Engineer: The target is a CopY family transcriptional regulator from TACK group archaea: MSGNNYAPSGYRPDSKDLEAILGPLEADVLNAVYEIGKPIRVREVYEKLKGERKIAYTTVMSTMNTLFEKSILDRKVTEGKGGLLYVYWPKMTRSEIERSAVKHILDSLVKNFGEAVTSYLVEMKTPENEKKNQS

The starting minibinder is: ELVSFGQSLSDYKVFLRYAQKHDAMYLLMNLKRKGSSGLIRTFMATSDEDGKEDFLAMAFINAARGDEVEVREVTKEEAIEELEKIINQ

Folding the sequences together gives this model.
Amino acid sequence: MSGNNYAPSGYRPDSKDLEAILGPLEADVLNAVYEIGKPIRVREVYEKLKGERKIAYTTVMSTMNTLFEKSILDRKVTEGKGGLLYVYWPKMTRSEIERSAVKHILDSLVKNFGEAVTSYLVEMKTPENEKKNQS
Amino acid sequence: ELVSFGQSLSDYKVFLRYAQKHDAMYLLMNLKRKGSSGLIRTFMATSDEDGKEDFLAMAFINAARGDEVEVREVTKEEAIEELEKIINQ
């Protein structure tokens, strides 16, 4: 069974949801893909996002390809009325992206600050932790 | 951030089957990534201006990031020949 894998390049603590582990543009595009809920063309994502923000068509196309390269979206060439076209769909669910990103971030933190991270995780049962009192 | 528009083997097979059955405008993009020895080939078959514009936008995106990009219109027969080479390698 293949495991889908996303390793974020960073984490944005003040951002919400997918934006915290993806760029804001990537998060917007991916949310639009999930909301449409069917295999989708770049033009359809563009039309949805154009109503919500200022964005160029080539930016949406580039972003969808980036999500494909990150293995978050999959795509194929398919036959349409005007010839052949790319159709995209999620390869990872929102939950899979979140779990994979959390794993990579925590692995990095454990590598760099292992004992501190482990100690904190063990103590998370307390409503509030006083780190000074434990050092 | 790098952008790639290469086609998979299954895509090439779909494209070949399409080219064997249809008249269309056939376009080929040859892309060589900066610092790479590999050539990426992407085909398009379109009968409308939107498909052509999308393909040219793909070429522009790759060229803007510094890749060597060539786009040309090819005949149906040339498209089939090139696709057969790719699939049978």

Where does it sit?

Analyst: Across a helical face carrying target Met61, two strands carrying Val77, Leu84 and Tyr86, and the loop around Gly82. Binder Phe5, Met58 and Ile61 gather around target Met61, while binder Phe15, Tyr18 and Ala45 surround target Leu84. Every structure and effect on binding here is a computed prediction, not a measurement.

Engineer: Relative to the start, would Glu1→Asp with Leu2→Glu be expected to raise or lower binding?

Analyst: Lower it, most likely. Neither original residue in the binder's opening loop holds a steady contact, and the more acidic mutant can't be placed confidently, so contacts don't explain the loss.

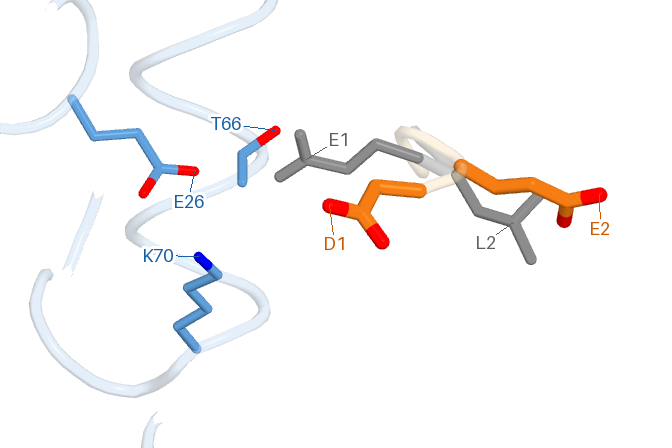
Glu1→Asp and Leu2→Glu, old side chains gray and new ones orange, with target Glu26, Thr66 and Lys70 in blue. Each close-up shows one of several predicted models, with close polar atoms joined by dashes; the discussion ignores those that don't recur across predictions.

Engineer: Does Asp48→His with Ile61→Asp give better affinity than the running best?

Analyst: No, far poorer predicted affinity, with no reliable pose. The binder's loop residue Asp48 only grazes target Gly82, but Ile61, in its second helix, rests against target Thr58, Met61 and Ser62. Burying a charge there could be costly, though the swaps aren't separated.

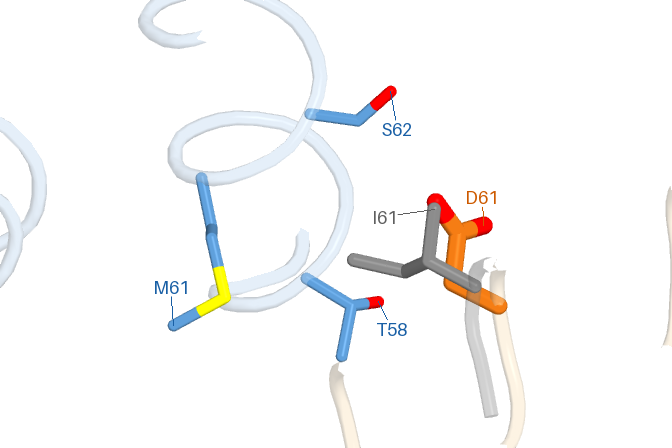
Ile61→Asp overlaid on the earlier pose, with target Thr58, Met61 and Ser62.

Engineer: Assume Glu1→Thr and Ala45→Val are introduced. Is binding predicted to drop?

Analyst: Yes, predicted to drop steeply. Ala45, on the binder's second strand, pairs backbones with target Leu84 and packs against it. The mutant's placement is uncertain. Branched valine might crowd that pairing, but this result alone can't assign blame.

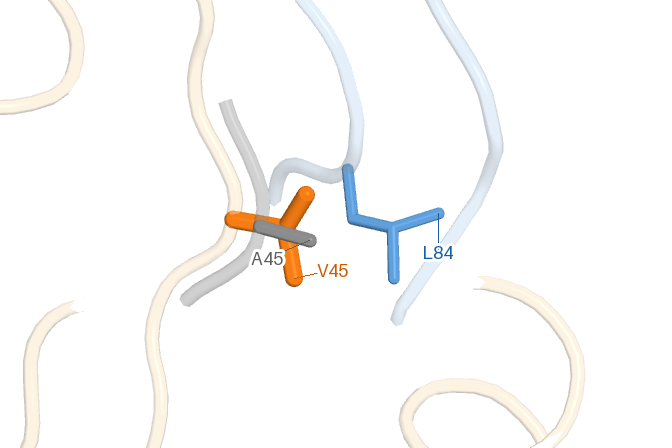
Ala45→Val with target Leu84.

Engineer: Is Glu1→Lys neutral for binding?

Analyst: No, it's predicted to be strongly detrimental. It reverses the side chain's charge and leaves no dependable pose. With no steady contact at Glu1, the cause is unclear.

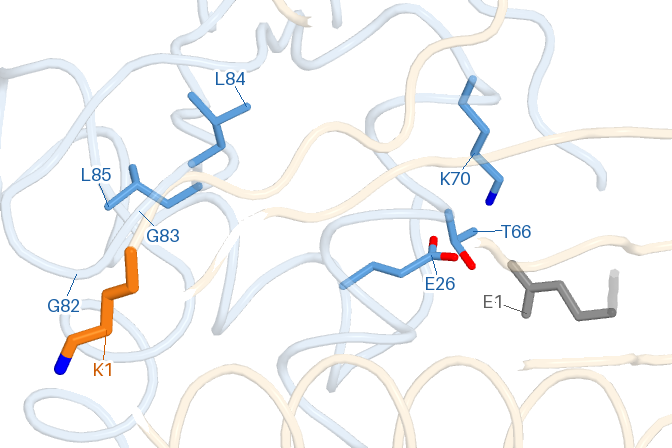
Glu1→Lys overlaid on the earlier pose, with target residues including Glu26, Thr66 and Lys70.

Engineer: Quick check on Glu1→His with Val14→Tyr: gain, loss, or wash?

Analyst: A predicted loss. Val14, in the binder's first helix, lightly brushes target Val77 and Leu84. Tyrosine may be too large there, but the mutant's pose is unresolved and position 1 changes too.

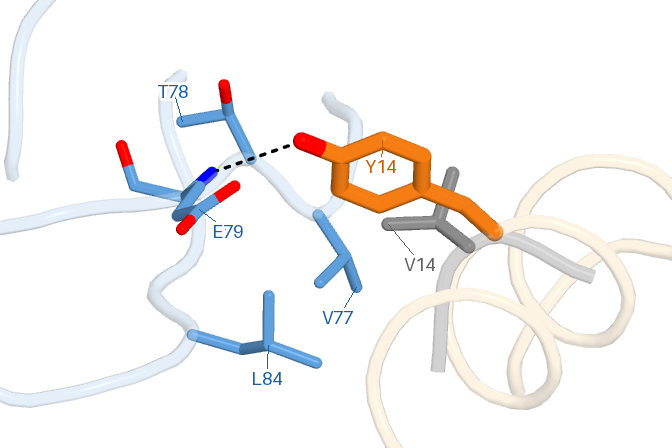
Val14→Tyr with target Val77, Thr78, Glu79 and Leu84.

Engineer: Would Glu1→Thr alone raise or lower binding?

Analyst: It's expected to lower it, again without a trustworthy pose or a contact to explain why. The drop is smaller than with Ala45→Val included, suggesting that valine adds its own penalty.

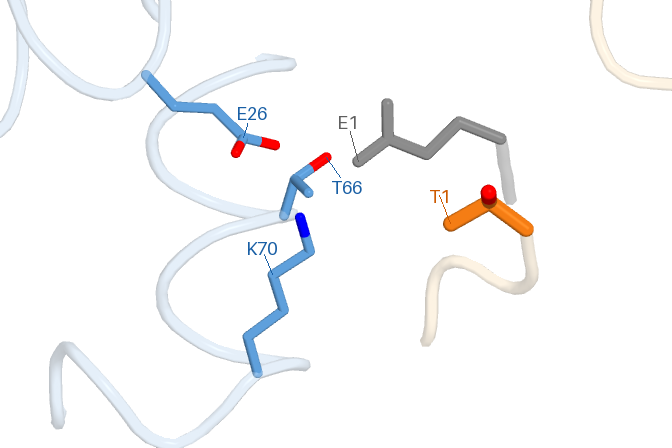
Glu1→Thr with target Glu26, Thr66 and Lys70.

Engineer: Does Gly6→Ser give better affinity than the running best?

Analyst: Yes, better predicted affinity. This loop position keeps its backbone hydrogen bond to target Arg75. Binder Ser4 gains a hydrogen bond to target Glu69, and binder Phe15 now reaches target Val77. Meanwhile, binder His22 and Arg33 lose their links to target Glu79 and Glu69, respectively. Serine is less flexible than glycine and may steady the loop. This mutant becomes the running best.

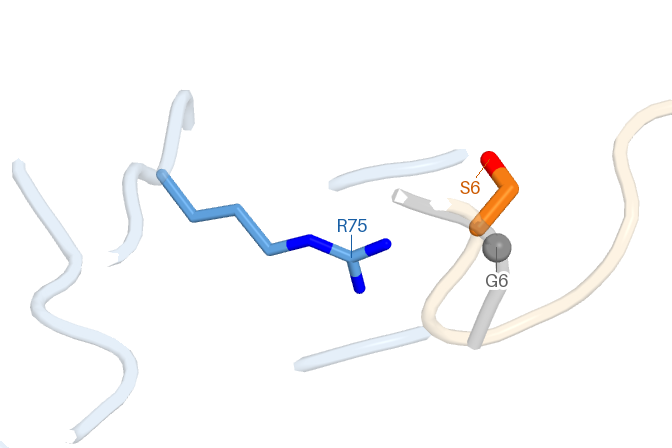
Gly6→Ser with target Arg75.

Engineer: Assume Phe5→Leu is added. Is binding predicted to drop?

Analyst: Yes, predicted to drop sharply. The binder's loop residue Phe5 nestles against target Met61, Asn65 and Tyr86, with a backbone hydrogen bond to that tyrosine. Leucine yields no clear pose, suggesting hydrophobicity alone can't replace the flat ring.

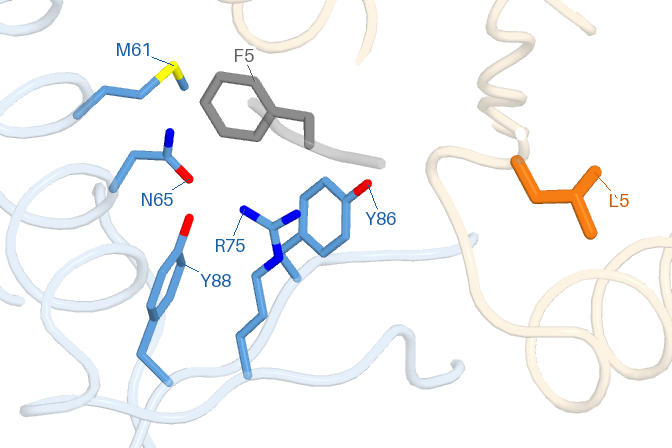
Phe5→Leu overlaid on the earlier pose, with target Met61, Asn65, Arg75, Tyr86 and Tyr88.

Engineer: Is Asp11→Ser a neutral change?

Analyst: No, it's modelled as highly detrimental. Asp11, in the binder's first helix, lies against target Val77. The mutant can't be positioned reliably; serine's shorter reach or missing charge could be responsible.

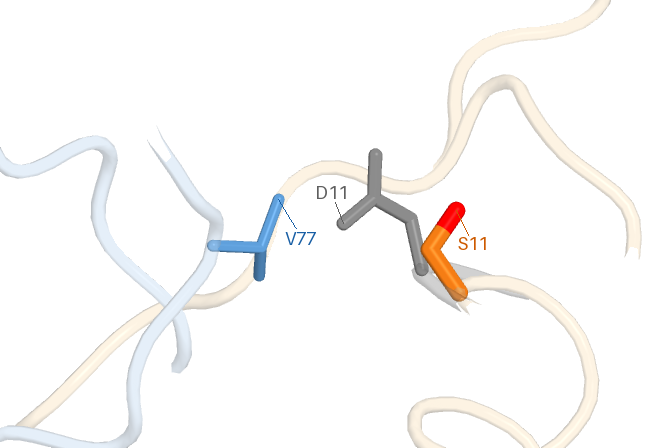
Asp11→Ser overlaid on the earlier pose, with target Val77.

Engineer: Phe5→Ser: gain, loss, or wash?

Analyst: A computed loss. Serine gives up the ring's packing and only skims target Phe68 and Arg75. Binder Ala57 loses target Met61, and target Glu69 trades its hydrogen bond with binder Ser4 for a salt bridge with binder Arg33. The missing ring plausibly matters, though contacts don't explain why serine costs less than leucine.

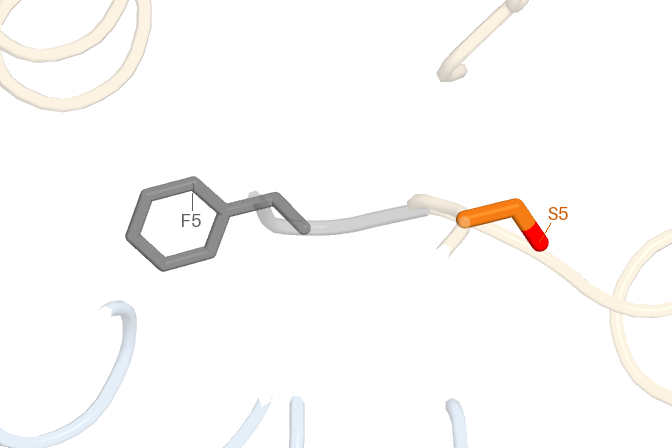
Phe5→Ser, with the old binder overlaid on the new pose.

Engineer: Would Phe15→Met be expected to raise or lower binding?

Analyst: Lower it, most likely. In the first helix, methionine still meets target Val77 and Leu84, and binder Ser47 gains a hydrogen bond to target Gly82. But binder Phe5 loses its packing with target Met61 and Asn65 and its backbone bond to target Tyr86. The ring at 15 may therefore help seat the wider interface.

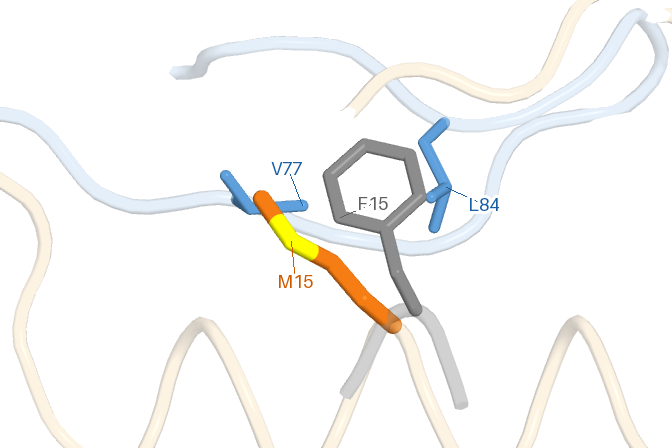
Phe15→Met with target Val77 and Leu84.

Engineer: Does Phe15→Tyr give better affinity than the running best?

Analyst: No, much poorer predicted affinity, and no settled pose. Tyrosine keeps the ring but adds a hydroxyl, which may lack a hydrogen-bond partner beside the target's nonpolar Val77 and Leu84.

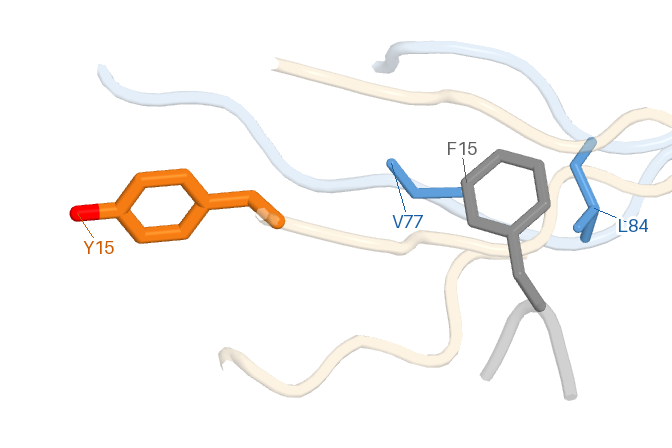
Phe15→Tyr overlaid on the earlier pose, with target Val77 and Leu84.

Engineer: Suppose Phe5→Glu and His22→Asp come together. Is binding predicted to drop?

Analyst: Yes, a large drop is predicted, with the placement uncertain. One acid replaces the ring beside target Met61 and Tyr86; the other replaces a loop histidine just touching target Glu79. Lost packing and charge repulsion could each contribute.

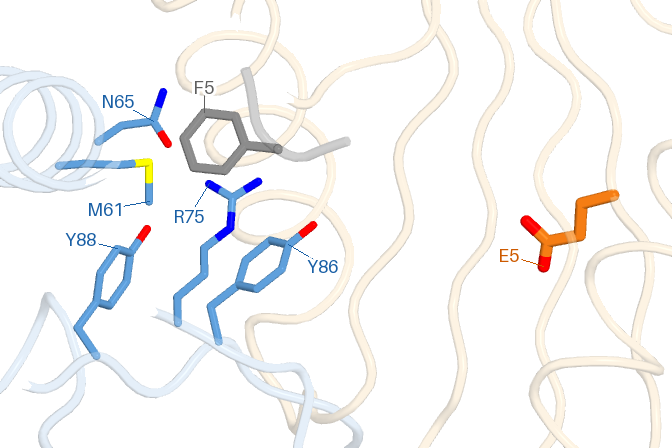
Phe5→Glu overlaid on the earlier pose, with target Met61, Asn65, Arg75, Tyr86 and Tyr88.

Engineer: Is Tyr18→Thr neutral as far as binding goes?

Analyst: No, it's expected to be very detrimental. From the binder's first helix, Tyr18 spans target Glu79 and Leu84. Threonine is probably too short to do that and suits helices less well, though there's no dependable mutant pose to inspect.

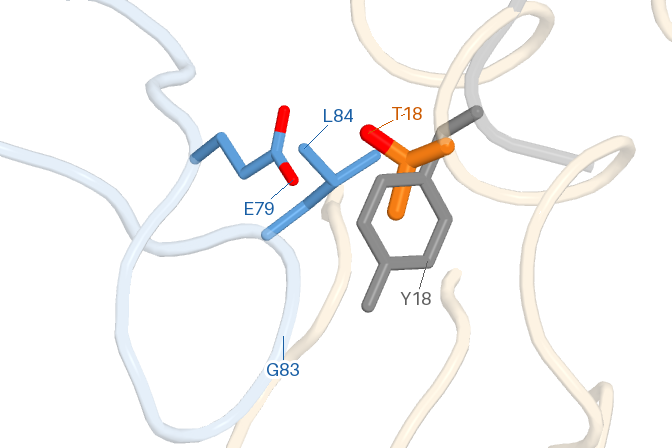
Tyr18→Thr overlaid on the earlier pose, with target Glu79, Gly83 and Leu84.

Engineer: Leu2→Tyr with Ala57→Trp: gain, loss, or wash?

Analyst: A large predicted loss, without a clear pose. Binder Leu2 only grazes target Glu69, while Ala57, in the binder's second helix, sits against target Met61. Tryptophan may overfill that space, but either swap could be responsible.

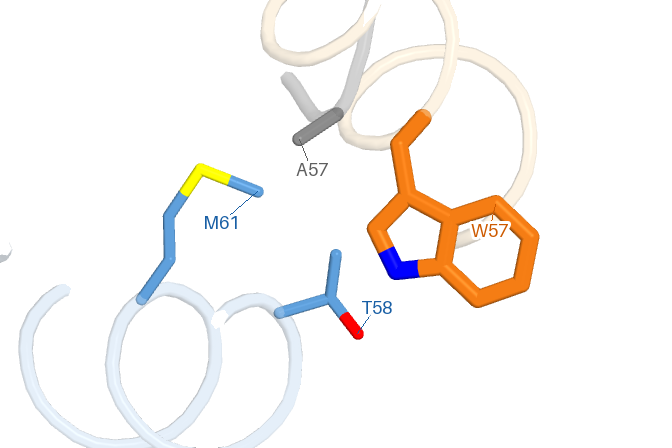
Ala57→Trp with target Thr58 and Met61.

Engineer: Would Leu31→Ser with Met44→Gln raise or lower binding?

Analyst: It's expected to raise it greatly. Before and after, position 31 on the binder's first strand has no steady target contact, and position 44 on the second merely brushes target Leu84. Elsewhere, binder Asp50 gains a salt bridge to target Arg43, and binder Val3 settles against target Glu69, which loses its hydrogen bond to binder Ser4. The polar replacements may act indirectly through the fold, and neither can be credited alone. Both join Ser6 in the running best.

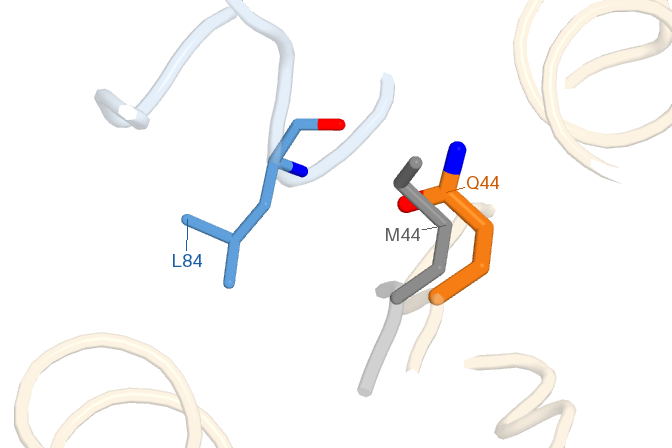
Met44→Gln with target Leu84.

Engineer: Does Phe5→Ile give better affinity than that running best?

Analyst: No, far poorer predicted affinity. Binder Phe5 now lies against target Asn65, Arg75 and Tyr86. Isoleucine meets target Met61 and Asn65 instead, and the pose shifts. A branched chain probably can't offer arginine and tyrosine the same flat surface.

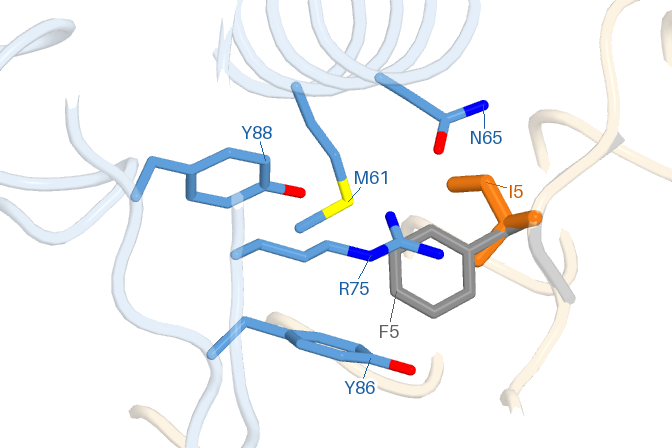
Phe5→Ile with target Met61, Asn65, Arg75, Tyr86 and Tyr88.

Engineer: Assume Glu1→Leu is introduced. Is binding predicted to drop?

Analyst: Yes, predicted to drop heavily. Binder Glu1 only skims target Thr66, and the mutant has no reliable placement. So faint a contact doesn't explain the loss.

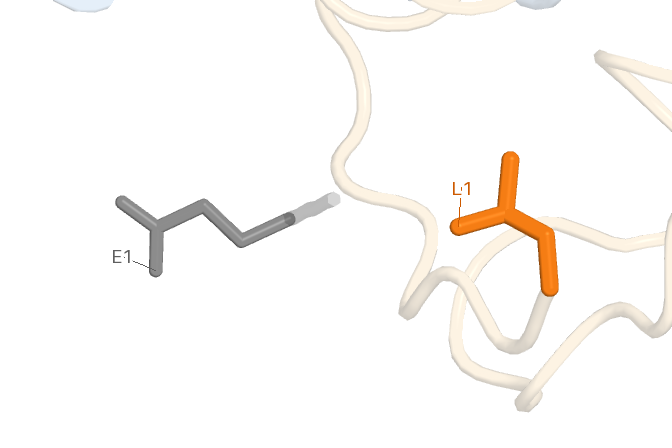
Glu1→Leu overlaid on the earlier pose.

Engineer: Which design is best overall?

Analyst: The one carrying Gly6→Ser, Leu31→Ser and Met44→Gln, with a confidently modelled interface and far better predicted binding than the start: ELVSFSQSLSDYKVFLRYAQKHDAMYLLMNSKRKGSSGLIRTFQATSDEDGKEDFLAMAFINAARGDEVEVREVTKEEAIEELEKIINQ

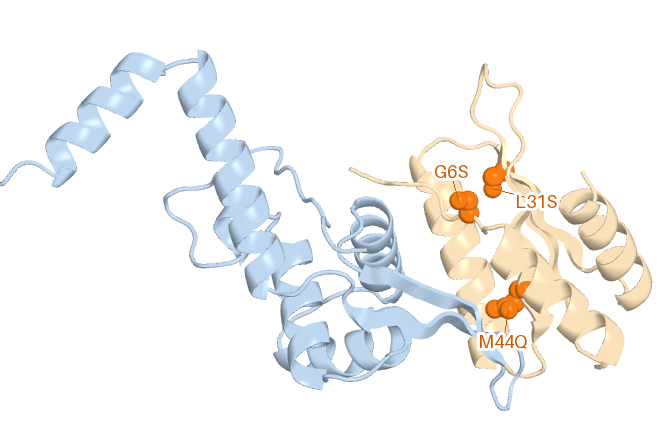
The final complex, target pale blue and binder pale orange, with changed side chains as orange spheres.

Engineer: What does this target want from a binder?

Analyst: The predictions favor aromatic packing: binder Phe5 against target Asn65, Arg75 and Tyr86, binder Phe15 against target Val77 and Leu84, and binder Tyr18 across target Glu79 and Leu84. They also favor Asp11, which in the final binder hydrogen-bonds to target Tyr86, along with Ser6 and the Ser31 and Gln44 pair.

In the modelled complex, binder Ala45 and Ser47 pair backbones with target Leu84 and Gly82, and the binder's nonpolar Ala57 and Ile61 cover target Met61. Binder Asp50, Glu53 and Asp54 form salt bridges with target Arg43, though no swap tests them.

Avoid replacing those rings, even with tyrosine at 15, and probably avoid enlarging binder Ala45. Bulk at 14 or 57 and charge at 61 are suspect, on evidence from paired swaps only. Keep binder Glu1 too: every mutant replacing it is predicted to bind worse, for reasons the contacts don't reveal.